Biochemist: The target is holo-[acyl-carrier-protein] synthase from Synergistota: MIIGVGVDMCSIARMRGKIGVPGFLERVFVEEELEYAMGRHDPAQSLAASFAAREAVAKAFGIGLARMGFKGAWVRRTSSGPVVCLDDKMVKYGEGIGLRSVHLSITHEGGMALAFVVLEGDG

The starting binder is a nanobody, numbered sequentially along its chain: EVQLVESGGGLVQPGGSLTLSCAASGFTFSNYFMAWYRQAPGKKRELVAFITRSGKTSYMDSVKGRFTISRDNAKNSVYLQMNSLRAEDTAVYYCAAFGSSKNKASWGQGTLVTVSS

Here is the predicted structure of the unmutated complex.
């Protein structure tokens, strides 16, 4: 059953401005996100999607990004598409609410990155 | 402890070329992302070029086609080849190293590049 949903958007242009700010990249993103994004034609597009995904995950769990933390969830890009990874704290939180799987979809339109998250479990 | 030392800055004519070097020590260099930032007088520090652990690169739009970042993991060094230099490239250039385990970038003290006729 669906035990949570979340959606969020992030401006690609605003993210592009943030990439140059000292300290931003390493405070917000995990290594595998940086390895993927910073090698692409427009890193801001990928990073905006990763940021939107964090917000969507936090909303789907019913908590804020401050409580989850920037590195409580991240996006792994796989040959089958993007997936959500959770840190140990968020894995334990998910077990407590019956979480079995996290589904993620990402799209880009009109200068925005959008992430949609569905939590599936026994709720 | 991470140490980064930039070198190669100086005065150069518009249209000229310059190579910056950054020697790194105190960490496993191949595990870090490396970058060059710059700060012009009265402006915020900005990312110029970025190189991943696997050697993939990205550049700010104003330097694409003119600047090339590279790394030599055997020498624990990162380089910035700057060609077709313009007056607006005048800045202090900083080497930076990023590792996820630290959550904080390490910075060099900077090297000044002045592009003036």
């Amino acid at each position: 059953m669906i035990i949570g949903v979340g959606v969020d958007m992030c401006s690609i242009a605003r993210m592009r401005g943030k990439i140059g700010v000292p300290g931003f990249l390493e405070r917000v993103f995990v290594e595998e996100e940086l390895e993927y994004a910073m090698g692409r034609h427009d890193p801001a597009q990928s990073l905006a999607a990763s940021f939107a995904a964090r917000e969507a995950v936090a909303k789907a769990f019913g908590i804020g990004l401050a409580r989850m933390g920037f590195k409580g969830a991240w996006v792994r890009r796989t040959s089958s598409g993007p997936v959500v990874c959770l840190d140990d704290k968020m894995v334990k939180y998910g077990e407590g609410i019956g979480l079995r799987s996290v589904h993620l979809s990402i799209t880009h339109e009109g200068g925005m990155a959008l992430a949609f998250v569905v939590l599936e479990g026994d709720g | 402890e991470v140490q980064l030392v930039e070198s190669g800055g100086g005065l150069v004519q518009p249209g000229g070329s310059l190579t910056l070097s950054c020697a790194a020590s105190g960490f496993t260099f191949s595990n870090y992302f490396m970058a060059w930032y710059r700060q012009a007088p009265g402006k915020k520090r900005e990312l110029v070029a970025f190189i991943t652990r696997s050697g993939k690169t990205s550049y700010m739009d104003s330097v694409k086609g003119r600047f090339t970042i590279s790394r030599d993991n055997a020498k624990n060094s990162v380089y910035l080849q700057m060609n077709s230099l313009r007056a607006e490239d005048t800045a202090v250039y900083y080497c930076a190293a990023f590792g996820s385990s630290k959550n904080k970038a390490s910075w060099g003290q900077g090297t000044l590049v002045t592009v003036s006729s």

Structural biologist: All structures and outcomes here are computed predictions, untested by experiment.

Biochemist: The first variant combines F33R in the binder's CDR1 with T57S in CDR2. What happens?

Structural biologist: F33 rests against the target's E31, L34 and E35, while T57 only grazes its M38 and G39. Predicted binding is weaker than for the start, with no reliable pose to inspect. Either substitution could be responsible.

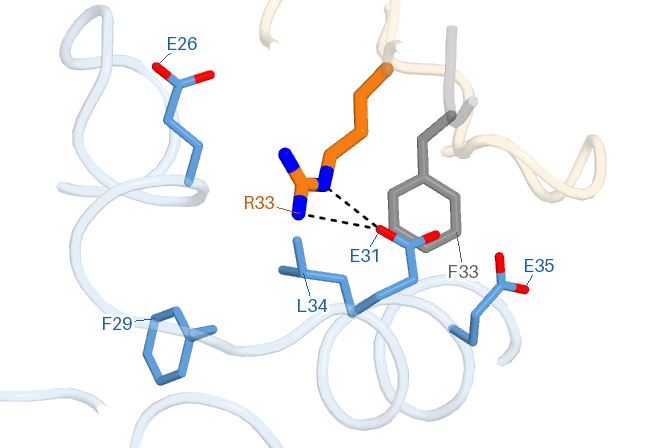
F33R near target E31, L34 and E35, with the old side chain gray, the new one orange and target residues blue. The close-ups each come from a single predicted structure, whose polar contacts are dashed; the text follows the consensus of the predictions, so the two can differ.

Biochemist: What about K56T in CDR2?

Structural biologist: K56 lies against the target's G39. This variant comes out behind in the prediction. Its placement is uncertain, but a short, branched threonine may not reach the surface that lysine covers.

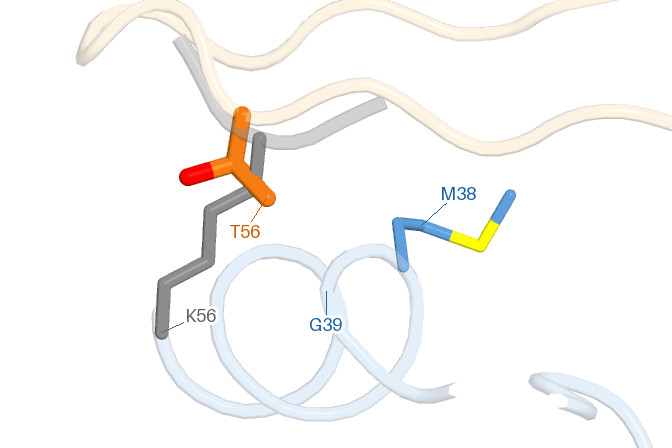
K56T beside target M38 and G39.

Biochemist: And F98K in CDR3?

Structural biologist: F98 leans on the target's E26. The modelled interaction gets much weaker, and no dependable pose emerges. Although lysine could in principle pair with that glutamate, the position may need nonpolar bulk more than an opposite charge.

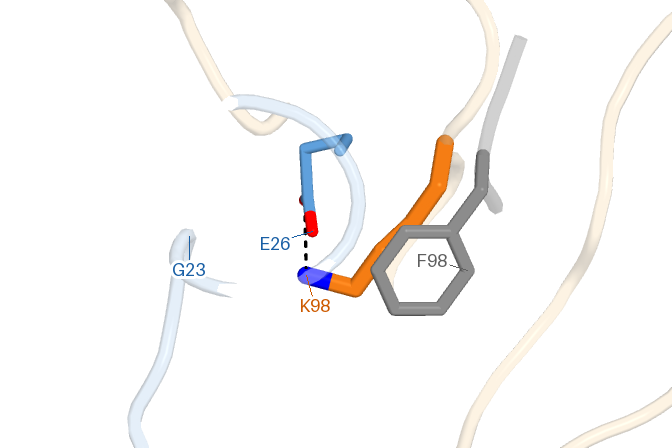
F98K with target G23 and E26.

Biochemist: What does F33R do alone?

Structural biologist: It removes the ring lying on target E31, L34 and E35. Predicted binding is much weaker, so this substitution is damaging without T57S. The new contacts are unclear, but arginine probably replaces the ring's packing poorly, despite the acids nearby. The start remains the best design so far.

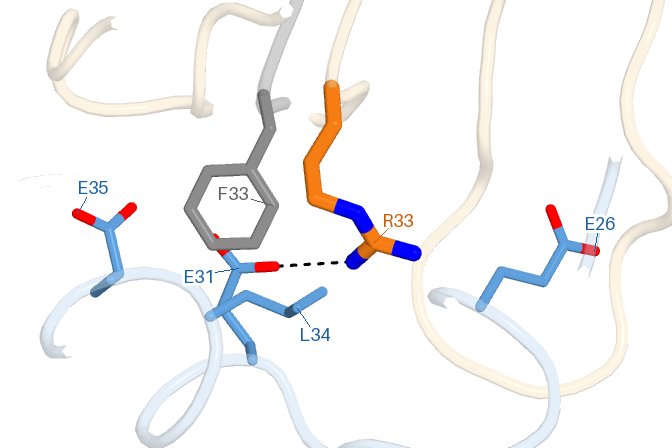
F33R among target E26, E31, L34 and E35.

Biochemist: How does R53K in CDR2 fare together with F98I?

Structural biologist: R53 forms salt bridges with target E31 and E35 and a backbone hydrogen bond to E35, while F98 contacts target E26. The pair comes out far ahead in the prediction and becomes the best design so far. K53 keeps the E31 bridge and the backbone bond but loses the E35 bridge, and I98 still sits against E26. The smaller side chains may fit more comfortably, but the contacts don't explain the gain, and neither substitution can be credited alone.

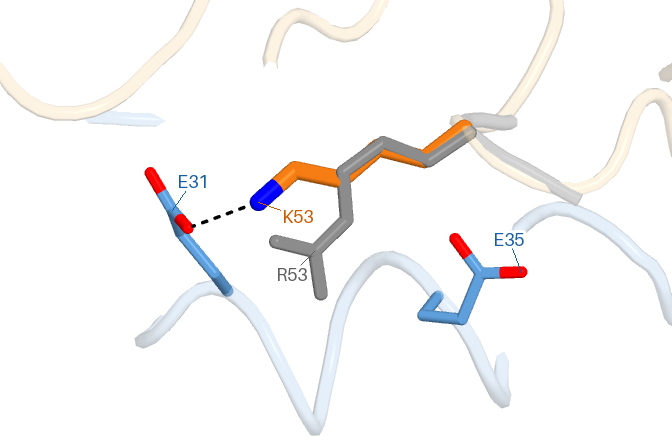
R53K beside target E31 and E35.

Biochemist: With both carried forward, what does N103S in CDR3 do?

Structural biologist: N103 touches the target's R27 and hydrogen-bonds to its K71. The modelled interaction becomes much weaker. Serine loses those contacts and merely brushes target E26, probably because it is too short. Elsewhere, binder L47 loses its backbone hydrogen bond and packing with target G20, binder Y37 shifts from target P22 to G20, and binder K64 gains a hydrogen bond to the backbone of target H41.

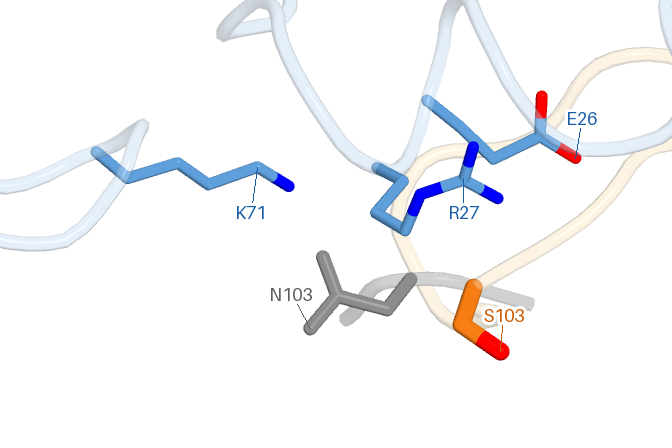
N103S with target E26, R27 and K71.

Biochemist: What about F33Y, which adds a hydroxyl to the ring?

Structural biologist: F33 still lies across the target's helix at E31, L34 and E35. With tyrosine, predicted binding is far weaker, and the binder cannot be placed reliably. The hydroxyl may lack room, or be buried without a partner.

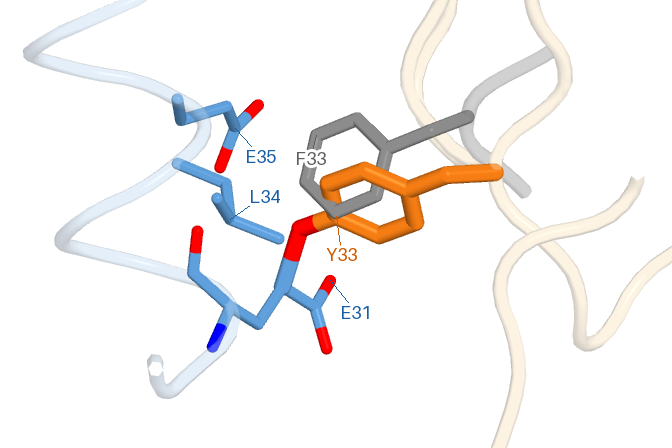
F33Y near target E31, L34 and E35.

Biochemist: And S54G in CDR2?

Structural biologist: S54 hydrogen-bonds to target E35 through both backbone and side chain. Glycine comes out far behind in the prediction. Only its backbone bond survives, and E35 also loses its packing with binder F33 and its backbone bond with binder K53. The serine hydroxyl seems to hold this glutamate in place for its neighbours, though glycine may also loosen the loop.

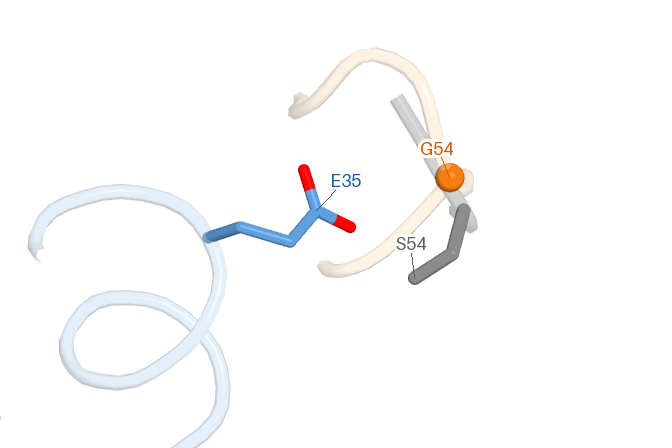
S54G beside target E35.

Biochemist: What happens with F50I, also in CDR2?

Structural biologist: F50 spans the target's hydrophobic L25 and M38. The modelled interaction gets far weaker. Isoleucine keeps M38 but loses L25, suggesting that hydrophobicity without the ring's reach is insufficient. Binder L47 also lets go of target G20, and binder K53 loses its backbone bond to target E35. New contacts from K53 to target E31 and from binder K56 to the E35 backbone apparently don't compensate.

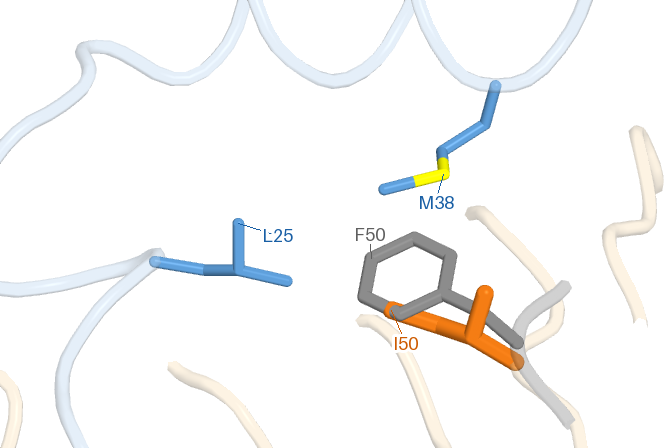
F50I with target L25 and M38.

Biochemist: How about A105I in CDR3?

Structural biologist: A105 makes a backbone hydrogen bond to target E26. Predicted binding is stronger, making this the best design so far. Isoleucine trades that bond for packing against E26. Binder S100 also settles against E26 and gains hydrogen bonds to the backbone of target F29 and, through its own backbone, to target K71, while giving up its backbone bond to target E31. The added bulk may help seat CDR3.

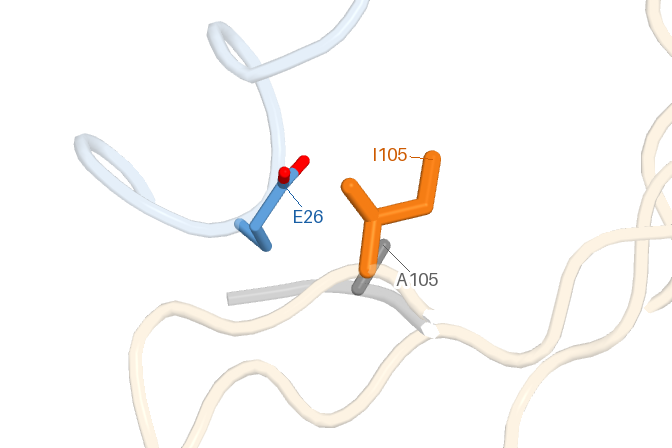
A105I beside target E26.

Biochemist: Keeping I105, what does F50S do?

Structural biologist: It takes away the ring between target L25 and M38. The variant comes out far behind in the prediction. Serine touches M38 and hydrogen-bonds to its backbone, but L25 is lost again, a likely cause. The framework contacts change too: binder Y37 and R45 leave target P22, Y37 moves to target I19 and G20, and binder L47 loses its backbone bond with G20.

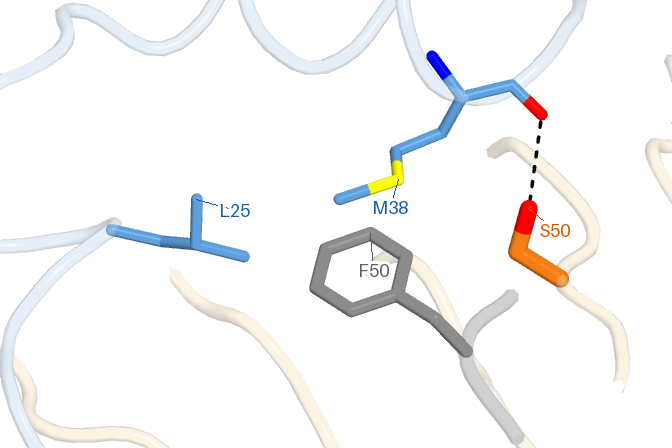
F50S with target L25 and M38.

Biochemist: And F33Y, now that I105 is present?

Structural biologist: The phenylalanine has the same target partners, E31, L34 and E35. Once more the modelled interaction is much weaker, without a trustworthy pose. The same result in both backgrounds suggests that this site tolerates the hydroxyl poorly.

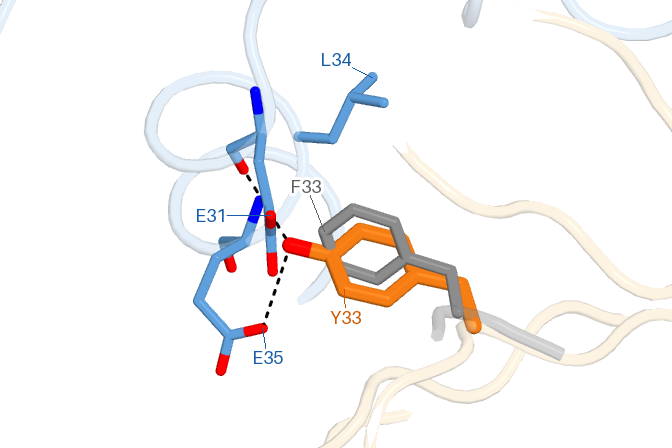
F33Y alongside target E31, L34 and E35.

Biochemist: What comes of G99N in CDR3?

Structural biologist: G99 makes only glancing contact with target E26 and E31. Asparagine comes out ahead in the prediction and is kept in the best design so far. It touches those residues just as lightly, so the contacts offer no explanation. Replacing a flexible glycine might steady the loop.

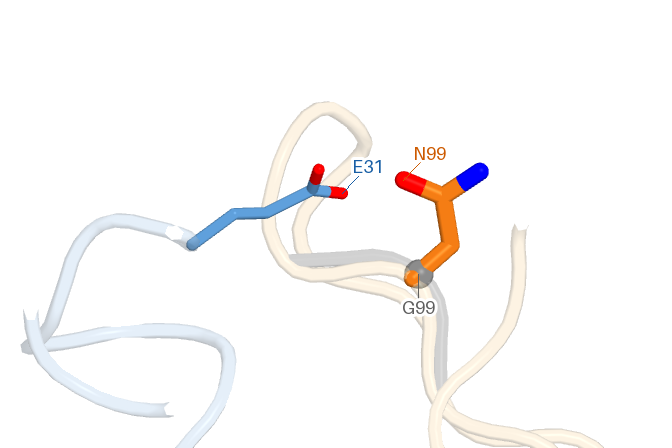
G99N near target E31.

Biochemist: From there, what about F50L with K53Y?

Structural biologist: F50 covers target L25 and M38, while K53 has its salt bridge to target E31 and backbone bond to target E35. Predicted binding is far weaker, and the pose is unresolved. Leucine may lack the ring's reach and tyrosine cannot supply the charge, but their effects can't be separated.

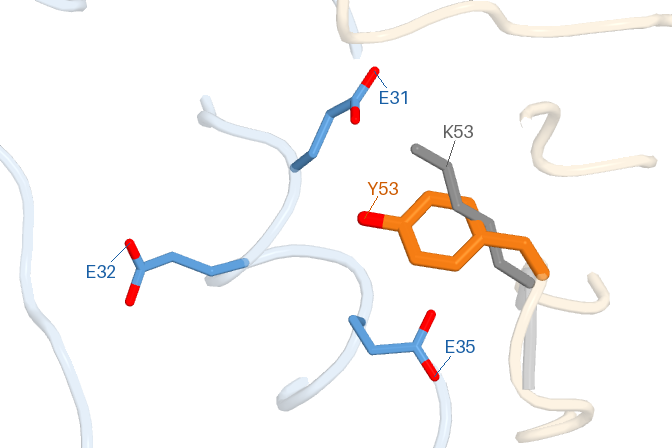
K53Y with target E31, E32 and E35, the variant laid onto the earlier design's pose.

Biochemist: How does I105D compare?

Structural biologist: I105 rests on target E26. The modelled interaction gets weaker. Aspartate still contacts E26 and adds a hydrogen bond to the backbone of target G23, but it brings negative charges close together. That repulsion probably outweighs the new bond. Binder N103 also loses its contact with target R27.

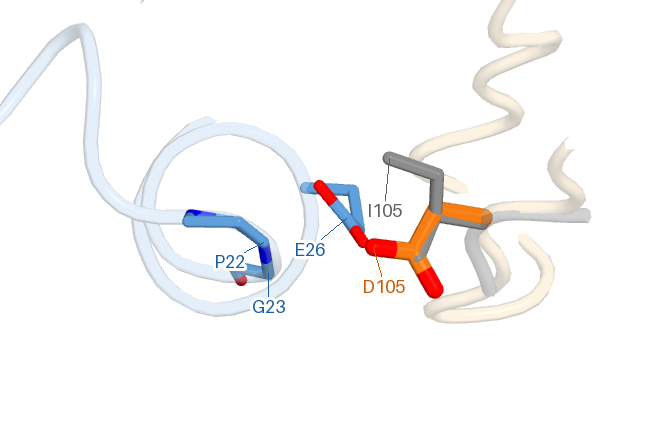
I105D with target P22, G23 and E26.

Biochemist: What about K53M combined with S100V in CDR3?

Structural biologist: K53 engages target E31 and E35. S100 nestles against target E26 and E31 and hydrogen-bonds to the target's K71 and F29 backbone. This pair comes out far behind in the prediction, with no reliable geometry. Methionine removes a charge and valine a hydroxyl, and either loss could matter on such a polar surface.

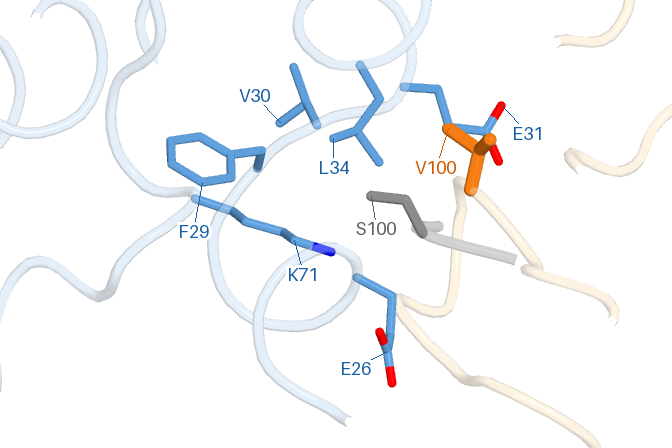
S100V near target E26, F29, E31 and K71, the variant overlaid on the earlier design's pose.

Biochemist: And S58G in CDR2 with S100T?

Structural biologist: S58 hydrogen-bonds to the backbone of target M38, and S100 sits among target E26, F29, E31 and K71. Predicted binding is much weaker, and the new contacts are uncertain. Threonine keeps a hydroxyl, but its methyl may crowd the site, while glycine removes the hydroxyl at 58. Neither can be blamed alone.

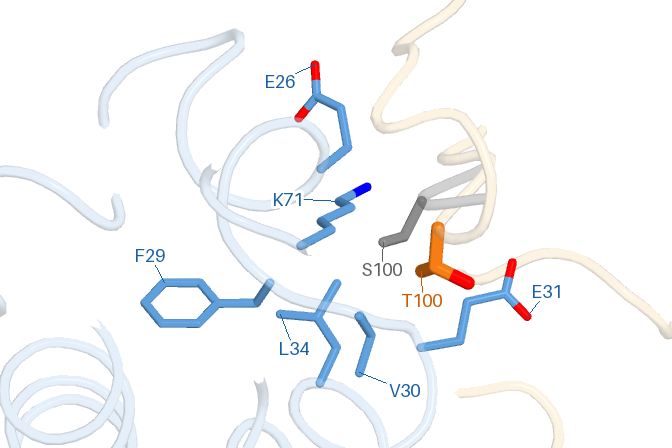
S100T near target E26, F29, E31 and K71, the variant superimposed on the earlier design's pose.

Biochemist: Which design is best overall?

Structural biologist: The one carrying R53K, F98I, G99N and A105I. It comes out far ahead of the start in the prediction, and its interface is modelled with confidence. Its sequence is: EVQLVESGGGLVQPGGSLTLSCAASGFTFSNYFMAWYRQAPGKKRELVAFITKSGKTSYMDSVKGRFTISRDNAKNSVYLQMNSLRAEDTAVYYCAAINSSKNKISWGQGTLVTVSS

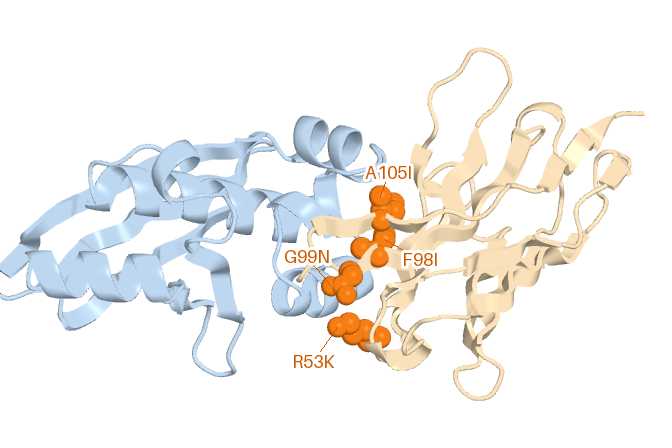
The whole final complex, with the target pale blue, the binder pale orange and side chains that differ from the start as orange spheres.

Biochemist: So what does this target want from a binder?

Structural biologist: The predictions favor phenylalanine at binder position 33, against target E31, L34 and E35, and at 50, spanning target L25 and M38. Around these rings they favor polar partners for the acidic helix: binder K53 and S101 for E31, and binder T52 and S54 for E35. Binder K56 and S58 extend the contact to target G39 and M38.

In CDR3, the favored design has a small serine at 100 bonding to target F29 and K71, asparagine at 103 reaching target R27 and K71, and nonpolar bulk at 105 against target E26. It also carries I98 and N99, though neither is a main contact in the final model. The framework takes part as well, with Y37, R45 and W107 around target P22 and L47 against target G20.

The predictions argue against arginine or tyrosine at binder position 33, smaller side chains at 50, lysine at 98, an acid at 105, and shortening residues 54, 56 or 103. Changes at 100 also call for caution, though they appear only in pairs. Acidic as this surface is, swapping a packed ring for a positive charge weakens predicted binding at both 33 and 98.